Client: What surface does this antibody Fv cover? Its target is an AP2-like DNA-binding integrase domain-containing protein from Actinomycetes.

Target sequence: MKGSTFRRCACRNPETGKHYGQSCPKLSNKRHGVWNVRQELPADEDGNRRTFRRSGYASKTEAQADLDKVRALLAIPSDDDPEGRTRIGDLLASVAAKKEAIPDFEETKRRFRTGQSLTAHMTVSEWLDE

Starting design: VH: QVQLVQSGAEVRKPGASVTVSCKTSGYTSDDDNVVWVRQAPGQGLEWMGVIDLYDGKTYFAQKFKGRVTLTRDTSTSTVFMELSSLRSDDTAIYYCAREVDADKSKDQVYAMVFWGQGTLVTVSS VL: DIVMTQSPLSLPVTPGEAASISCRSSQSLVDSKGDSALDWYLQKPGQSPQLLIYLASNRYTGVPHRFSGSGSGTEFTLKISRVEAEDVGVYYCMQSDVGYTFGQGTKVEIK

A model of the two together, with the target as the first chain:
Amino acid sequence: MKGSTFRRCACRNPETGKHYGQSCPKLSNKRHGVWNVRQELPADEDGNRRTFRRSGYASKTEAQADLDKVRALLAIPSDDDPEGRTRIGDLLASVAAKKEAIPDFEETKRRFRTGQSLTAHMTVSEWLDE
Amino acid sequence: QVQLVQSGAEVRKPGASVTVSCKTSGYTSDDDNVVWVRQAPGQGLEWMGVIDLYDGKTYFAQKFKGRVTLTRDTSTSTVFMELSSLRSDDTAIYYCAREVDADKSKDQVYAMVFWGQGTLVTVSS
Amino acid sequence: DIVMTQSPLSLPVTPGEAASISCRSSQSLVDSKGDSALDWYLQKPGQSPQLLIYLASNRYTGVPHRFSGSGSGTEFTLKISRVEAEDVGVYYCMQSDVGYTFGQGTKVEIK
């Protein structure tokens, strides 16, 4: 599954009025635009393709750190576990849609291995036991 | 202790192509730009193109689009600039420069801190 | 394309005197972070260029404090408070907001 970091801007070509997109001449300047994360996700249970997308990173380092976290979570299920891959895909799709913090790797791995919900917030009891 | 070492001087006839290499030693960052700049005899500096070492994307001065190709070999820390369809007014010293984070106290401040020694390319009939 | 215009193009100076070089851009160089994408380089005789000033006013590490840059947007100035013999060479401003463009250069020499 492909994932990348990239810069994007909202600049418009003054002759056409359309966004430049990736052809913006200012993108040679590494300070121009904002960094984005894109990572292909496992398909949902109906087979629809999904992508984790997040924008607004001030630097490549910040974007890459989040991409690395997402890719670590995607690696929790084995290659032989399509249902597990779908569960992680569901988690990350929800995180992207709700603009939430990317879940902790060790906590997600623990919940995955014990069959707990990946999207439940930690209760006071769970927090105190850990 | 960072060094950019360029390949040696070249002589070409009009219509030919030339490739100049630029190898970096003593350096570890993987997200710099490598900028190519030339200087004709007695003239100022002229930007040709740039390659982003992180993703391989290239940007060129309009004057050189279609004639300049920039490539990289990350395993040897080397960038290559090829200029095709050479003309006599392409006679110049060709520099590579590494655009790096010049100020760690600020957010991603890039400038051409390290420069190669220059490569003289002479185009004559 | 952005046009960068330097003046003067030739600047003979007496050692110990101040020197001032102007650089004008055909369009604003203010980048998306609010800084001016304007650098200054010195090319000493027979040498490759070296960075002096980045983002209009910031001295690069090791550059003597007699060098100062100022300006924003379209108008920029490099000043040398007391020129020394080692300061001879050609000074270039360069914009890096849209591609890269050098000014024509200002040759500083001892008279």
């Amino acid at each position: 599954m492909k994932g990348s970091t990239f810069r994007r801007c909202a600049c418009r070509n003054p002759e056409t009025g359309k966004h430049y997109g990736q052809s913006c001449p200012k993108l040679s300047n590494k300070r121009h635009g904002v960094w984005n994360v894109r990572q292909e996700l496992p398909a949902d249970e109906d087979g629809n393709r999904r992508t984790f997308r997040r924008s607004g990173y001030a630097s490549k380092t910040e974007a890459q750190a989040d991409l690395d976290k997402v890719r670590a979570l995607l690696a929790i299920p084995s290659d032989d576990d399509p249902e597990g891959r779908t569960r992680i895909g569901d988690l990350l799709a929800s995180v992207a849609a709700k603009k939430e913090a990317i879940p902790d790797f060790e906590e997600t791995k623990r919940r995955f291995r014990t069959g707990q919900s990946l999207t439940a917030h930690m209760t006071v009891s769970e927090w105190l036991d850990e | 202790q960072v060094q950019l070492v360029q390949s040696g001087a070249e002589v070409r006839k009009p219509g030919a192509s030339v490739t100049v290499s630029c190898k970096t030693s003593g350096y570890t960052s993987d997200d710099d730009n490598v900028v190519w700049v030339r200087q004709a005899p007695g003239q100022g500096l002229e930007w040709m193109g740039v390659i982003d070492l992180y993703d391989g994307k290239t940007y060129f001065a309009q004057k050189f689009k279609g004639r300049v190709t920039l490539t990289r070999d990350t395993s040897t820390s080397t960038v290559f600039m090829e200029l095709s369809s050479l003309r006599s007014d392409d006679t110049a010293i060709y520099y590579c420069a590494r655009e790096v984070d010049a100020d760690k106290s600020k957010d991603q401040v890039y400038a051409m801190v390290f420069w190669g020694q220059g490569t003289l390319v002479t185009v004559s009939s | 394309d952005i046009v960068m215009t330097q003046s003067p193009l030739s600047l003979p100076v007496t050692p110990g005197e101040a020197a001032s070089i102007s650089c004008r851009s055909s369009q604003s160089l203010v980048d998306s972070k609010g800084d001016s994408a304007l650098d200054w380089y010195l090319q000493k005789p027979g040498q490759s260029p070296q960075l002096l000033i980045y983002l209009a006013s910031n001295r690069y590490t090791g550059v003597p404090h007699r060098f100062s840059g100022s300006g924003s947007g379209t108008e920029f100035t490099l000043k040398i408070s007391r020129v020394e013999a080692e300061d001879v060479g050609v000074y270039y401003c360069m914009q890096s907001d849209v591609g890269y463009t050098f000014g024509q250069g200002t040759k500083v020499e001892i008279k």

Consultant: It covers a basic patch running from target Q22 through K26, K30 and R31, with K60 on a nearby helix. HC and LC mark the binder's heavy and light chains, each numbered sequentially. All structures and outcomes here are model predictions, not experimental results. Each candidate is compared with the template, the best design so far.

Client: What does HC Y59->L + LC S32->H do to predicted affinity?

Consultant: It leaves it about level, so the template stays. HC Y59 rests against target L27 and S28, whereas leucine meets P25. In CDR-L1, histidine keeps serine's hydrogen bond to the target R31 backbone. The pair seems to exchange contacts without net benefit.

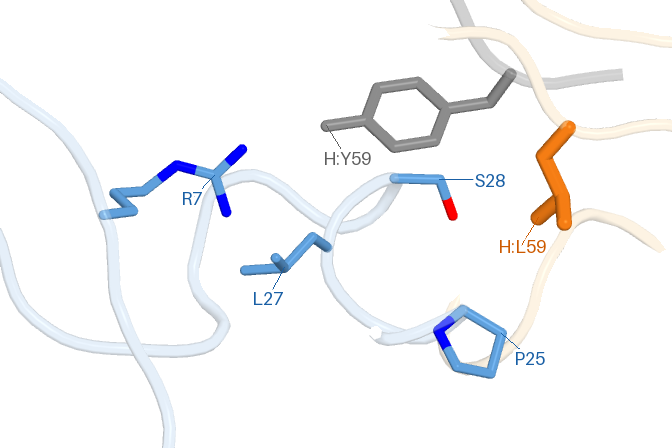
HC Y59->L near target P25, L27 and S28, with the old side chain gray, the new one orange and target residues blue. The close-ups each come from a single predicted structure, whose polar contacts are dashed; a bond that most other predictions lack is treated as absent in the text.

Client: How does HC Y54->H + LC D97->V affect recognition?

Consultant: Predicted recognition improves, and this becomes the template. In CDR-H2, tyrosine hydrogen-bonds to target T5 and Q64 and leans on K60. The smaller histidine nestles against W35 and K60 and hydrogen-bonds to that lysine, while HC D52 gains a salt bridge to target R7. In CDR-L3, valine gives up a salt bridge to target K26 and a hydrogen bond to N29. The contacts suggest histidine drives the gain, but neither substitution is isolated.

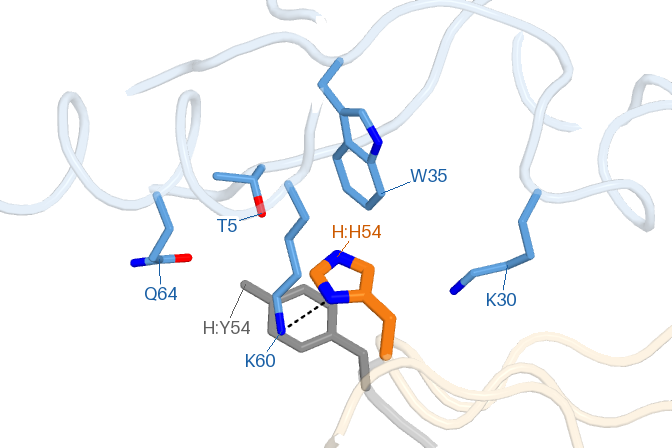
HC Y54->H among target T5, W35, K60 and Q64.

Client: How does HC D30->W + HC H54->F + HC V109->H + LC G99->S fare against the template?

Consultant: It is predicted to fare far worse. No reliable pose emerges, so the new contacts are unknown. The substitutions remove HC D30's salt bridge and HC H54's hydrogen bond to target K60, and add a side chain where the LC G99 backbone bonds to target S28. HC V109 only grazes target R31. No single change can be blamed.

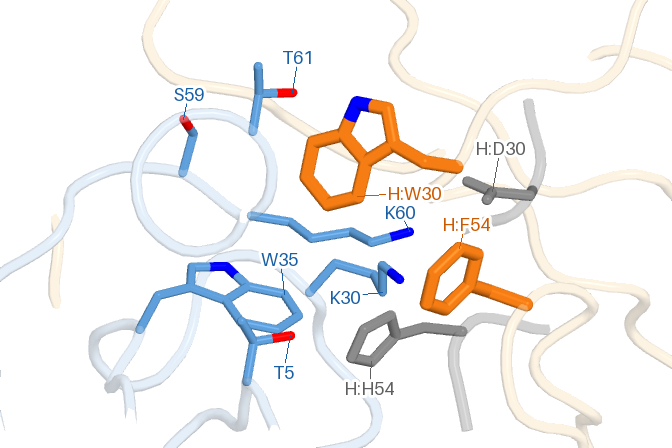
HC D30->W + HC H54->F, laid onto the template's pose near target W35 and K60.

Client: Is binding lost, kept or gained with HC H54->F alone?

Consultant: Predicted binding declines. Phenylalanine still lies against target W35 and K60 but cannot hydrogen-bond to the lysine, and HC N33 loses its packing against target K30. The site apparently rewards a ring with a polar atom in the right place.

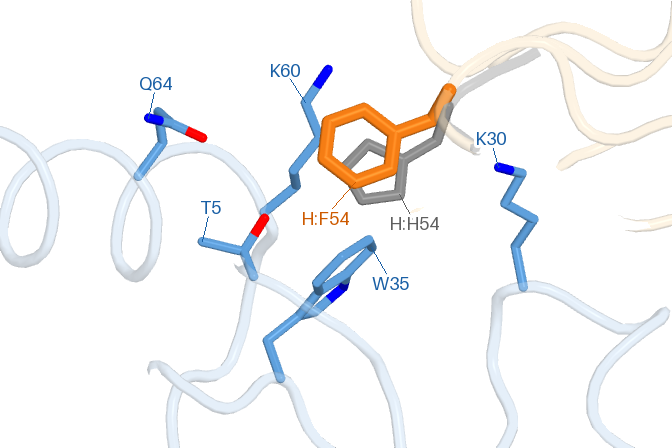
HC H54->F beside target W35 and K60.

Client: Which way does binding go after HC D30->G + HC D31->Y + HC Y59->D + HC Y110->R?

Consultant: The prediction drops sharply, with no dependable pose. Two CDR-H1 acids beside target K60 disappear, as do the rings resting on target L27, S28 and K30. Less negative charge and an added arginine plausibly suit this basic surface poorly, though the effects cannot be separated.

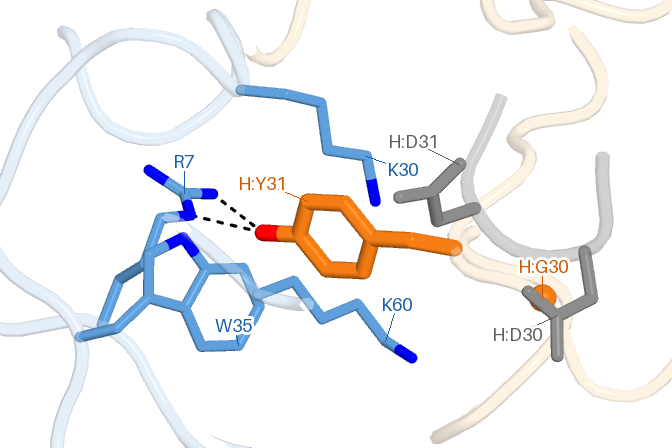
HC D30->G + HC D31->Y near target K30 and K60.

Client: Does the binder bind better or worse with LC V97->T?

Consultant: About the same in the model, so valine stays. These similarly sized side chains both just brush target K26 and N29, and the hydroxyl finds no steady partner there. Elsewhere, HC D31 gains a salt bridge to target K60 without evident benefit.

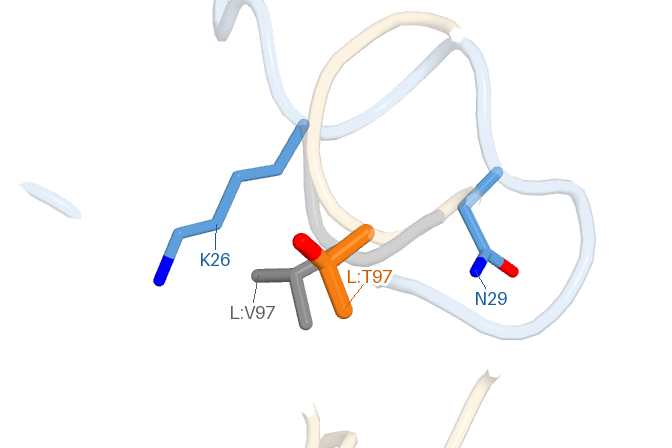
LC V97->T near target K26 and N29.

Client: What does HC H54->W + LC V97->Y do to affinity?

Consultant: It reduces predicted affinity. LC Y97 adds packing and a hydrogen bond with target K26, but HC W54 keeps only the packing on target K60, losing the hydrogen bond and the W35 contact. Tryptophan may be too bulky here, although the tyrosine could share responsibility.

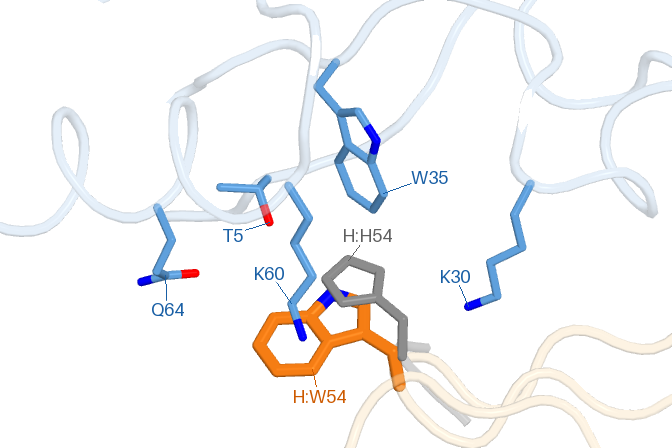
HC H54->W near target W35 and K60.

Client: What is the effect of LC S32->Y on recognition?

Consultant: Recognition is predicted to improve, making this the template. Serine offers a hydrogen bond to target H32, whereas tyrosine spreads across H32, G33 and V34, where the loop enters a strand. That broader coverage probably explains the gain. The salt bridge from HC D31 to target K60 also appears, but it accompanies a neutral result with LC V97->T.

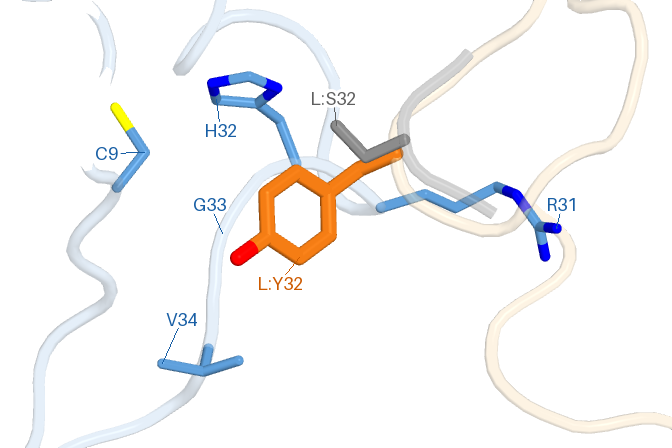
LC S32->Y alongside target H32, G33 and V34.

Client: How does LC V98->M compare with the template?

Consultant: It fares about equally in the prediction and is not adopted. Both side chains sit against target P25 and K26, so methionine's extra length reaches no new partner.

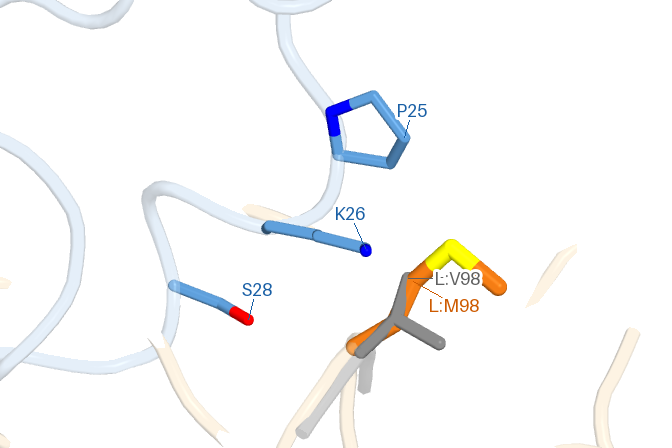
LC V98->M beside target P25 and K26.

Client: Is binding lost, kept or gained with LC Y32->E + LC S96->N?

Consultant: Modelled binding declines. Glutamate hydrogen-bonds to target H32 and the G33 backbone and still touches H32, but gives up tyrosine's packing on G33 and V34. LC N96 keeps serine's backbone bond to target N29. The lost coverage is the likelier cause, suggesting that an acid does not suit every part of a basic target.

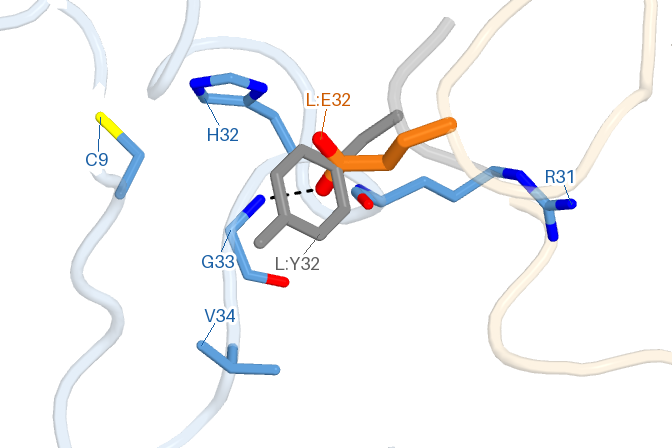
LC Y32->E near target H32, G33 and V34.

Client: Which way does binding go after HC D30->G + HC D31->E?

Consultant: It goes down in the model. Both salt bridges to target K60 vanish, although glutamate retains the packing there and the backbone bond to target K30. HC N33 also loses its contacts with target S28 and K30, and HC D52 its bridge to target R7. Charge placement seems to matter, and glycine may loosen the loop.

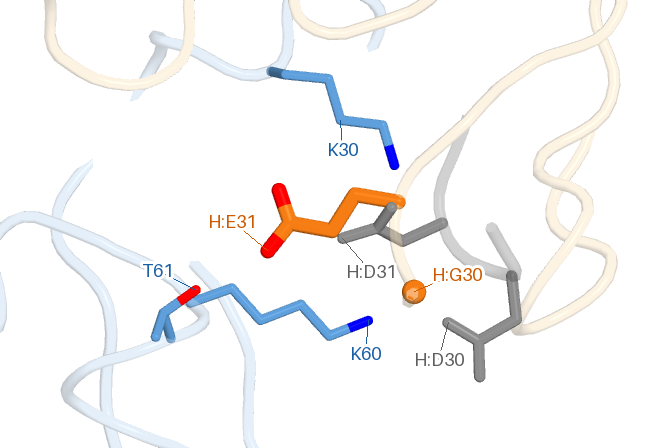
HC D30->G + HC D31->E near target K30 and K60.

Client: Does the binder bind better or worse with HC K57->R?

Consultant: Predicted binding is about the same, and the template stands. Lysine hydrogen-bonds to both the backbone and side chain of target Q22. Arginine keeps the backbone bond and trades the other for packing, apparently an even exchange.

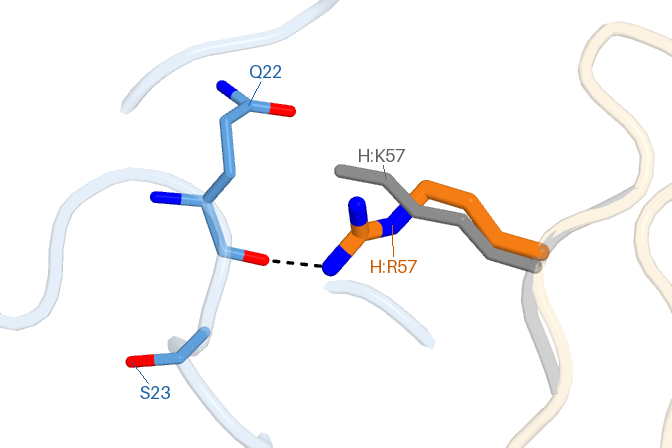
HC K57->R beside target Q22.

Client: What does LC V98->L do to affinity?

Consultant: It leaves predicted affinity essentially unchanged, so valine remains. Leucine covers the same target P25 and K26, suggesting that this spot accepts several aliphatic shapes.

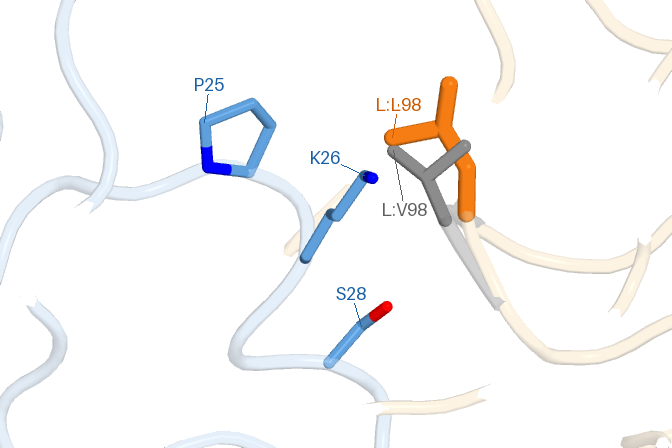
LC V98->L against target P25 and K26.

Client: How does HC K57->R + HC D107->P + HC V109->M + LC V98->M affect recognition?

Consultant: Predicted recognition improves, and all four are carried forward. HC R57 now both packs against target Q22 and keeps lysine's bonds, while LC M98 stays on target P25 and K26. In CDR-H3, proline loses aspartate's backbone bond to target R31, and methionine, like valine, scarcely reaches that arginine. Yet HC Y110 and LC D35 newly pack against it. HC K57->R and LC V98->M are each neutral alone, so a reshaped CDR-H3 may be helping, but the contacts do not settle the credit.

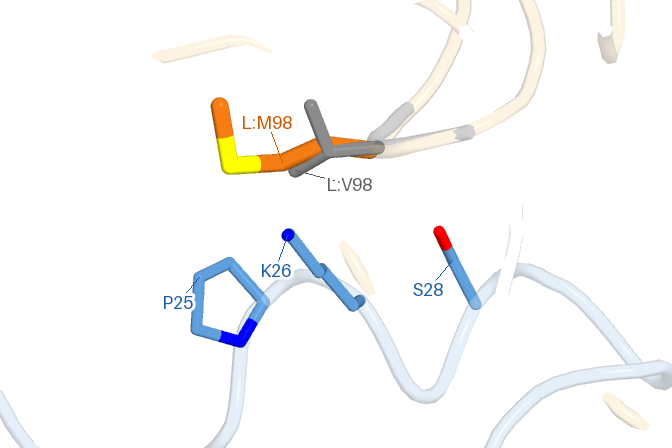
LC V98->M next to target P25 and K26.

Client: Which design is best overall?

Consultant: That last candidate, which has a confidently modelled interface and is predicted to bind far better than the start. It carries HC Y54->H + HC K57->R + HC D107->P + HC V109->M + LC S32->Y + LC D97->V + LC V98->M.

Final design: VH: QVQLVQSGAEVRKPGASVTVSCKTSGYTSDDDNVVWVRQAPGQGLEWMGVIDLHDGRTYFAQKFKGRVTLTRDTSTSTVFMELSSLRSDDTAIYYCAREVDADKSKPQMYAMVFWGQGTLVTVSS VL: DIVMTQSPLSLPVTPGEAASISCRSSQSLVDYKGDSALDWYLQKPGQSPQLLIYLASNRYTGVPHRFSGSGSGTEFTLKISRVEAEDVGVYYCMQSVMGYTFGQGTKVEIK

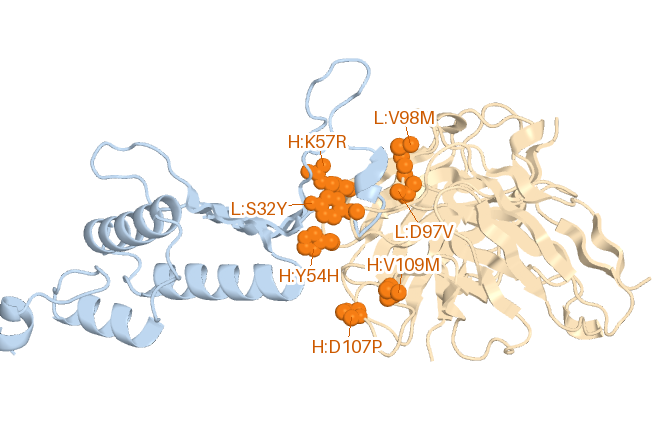
The final complex, with the target pale blue, the binder pale orange and side chains that differ from the start as orange spheres.

Client: What does this target want from a binder?

Consultant: The predictions favor well-placed acids facing its basic residues: HC D31 at target K60, HC D52 at target R7 and K30, and LC D31 and LC D35 at target R31. They favor a compact polar ring, histidine, at HC 54 against target W35 and K60, and tyrosine at LC 32 across target H32 to V34. HC Y59 and HC Y110 supply further packing, while the backbones of LC S96 and LC G99 bond to target N29 and S28.

There is latitude for lysine or arginine at HC 57, valine or threonine at LC 97, and valine, leucine or methionine at LC 98. The predictions argue against phenylalanine at HC 54 and, less directly, against tryptophan there, glutamate at LC 32, and replacing HC D30 and HC D31 together, even though HC D30 makes no steady contact in the final model.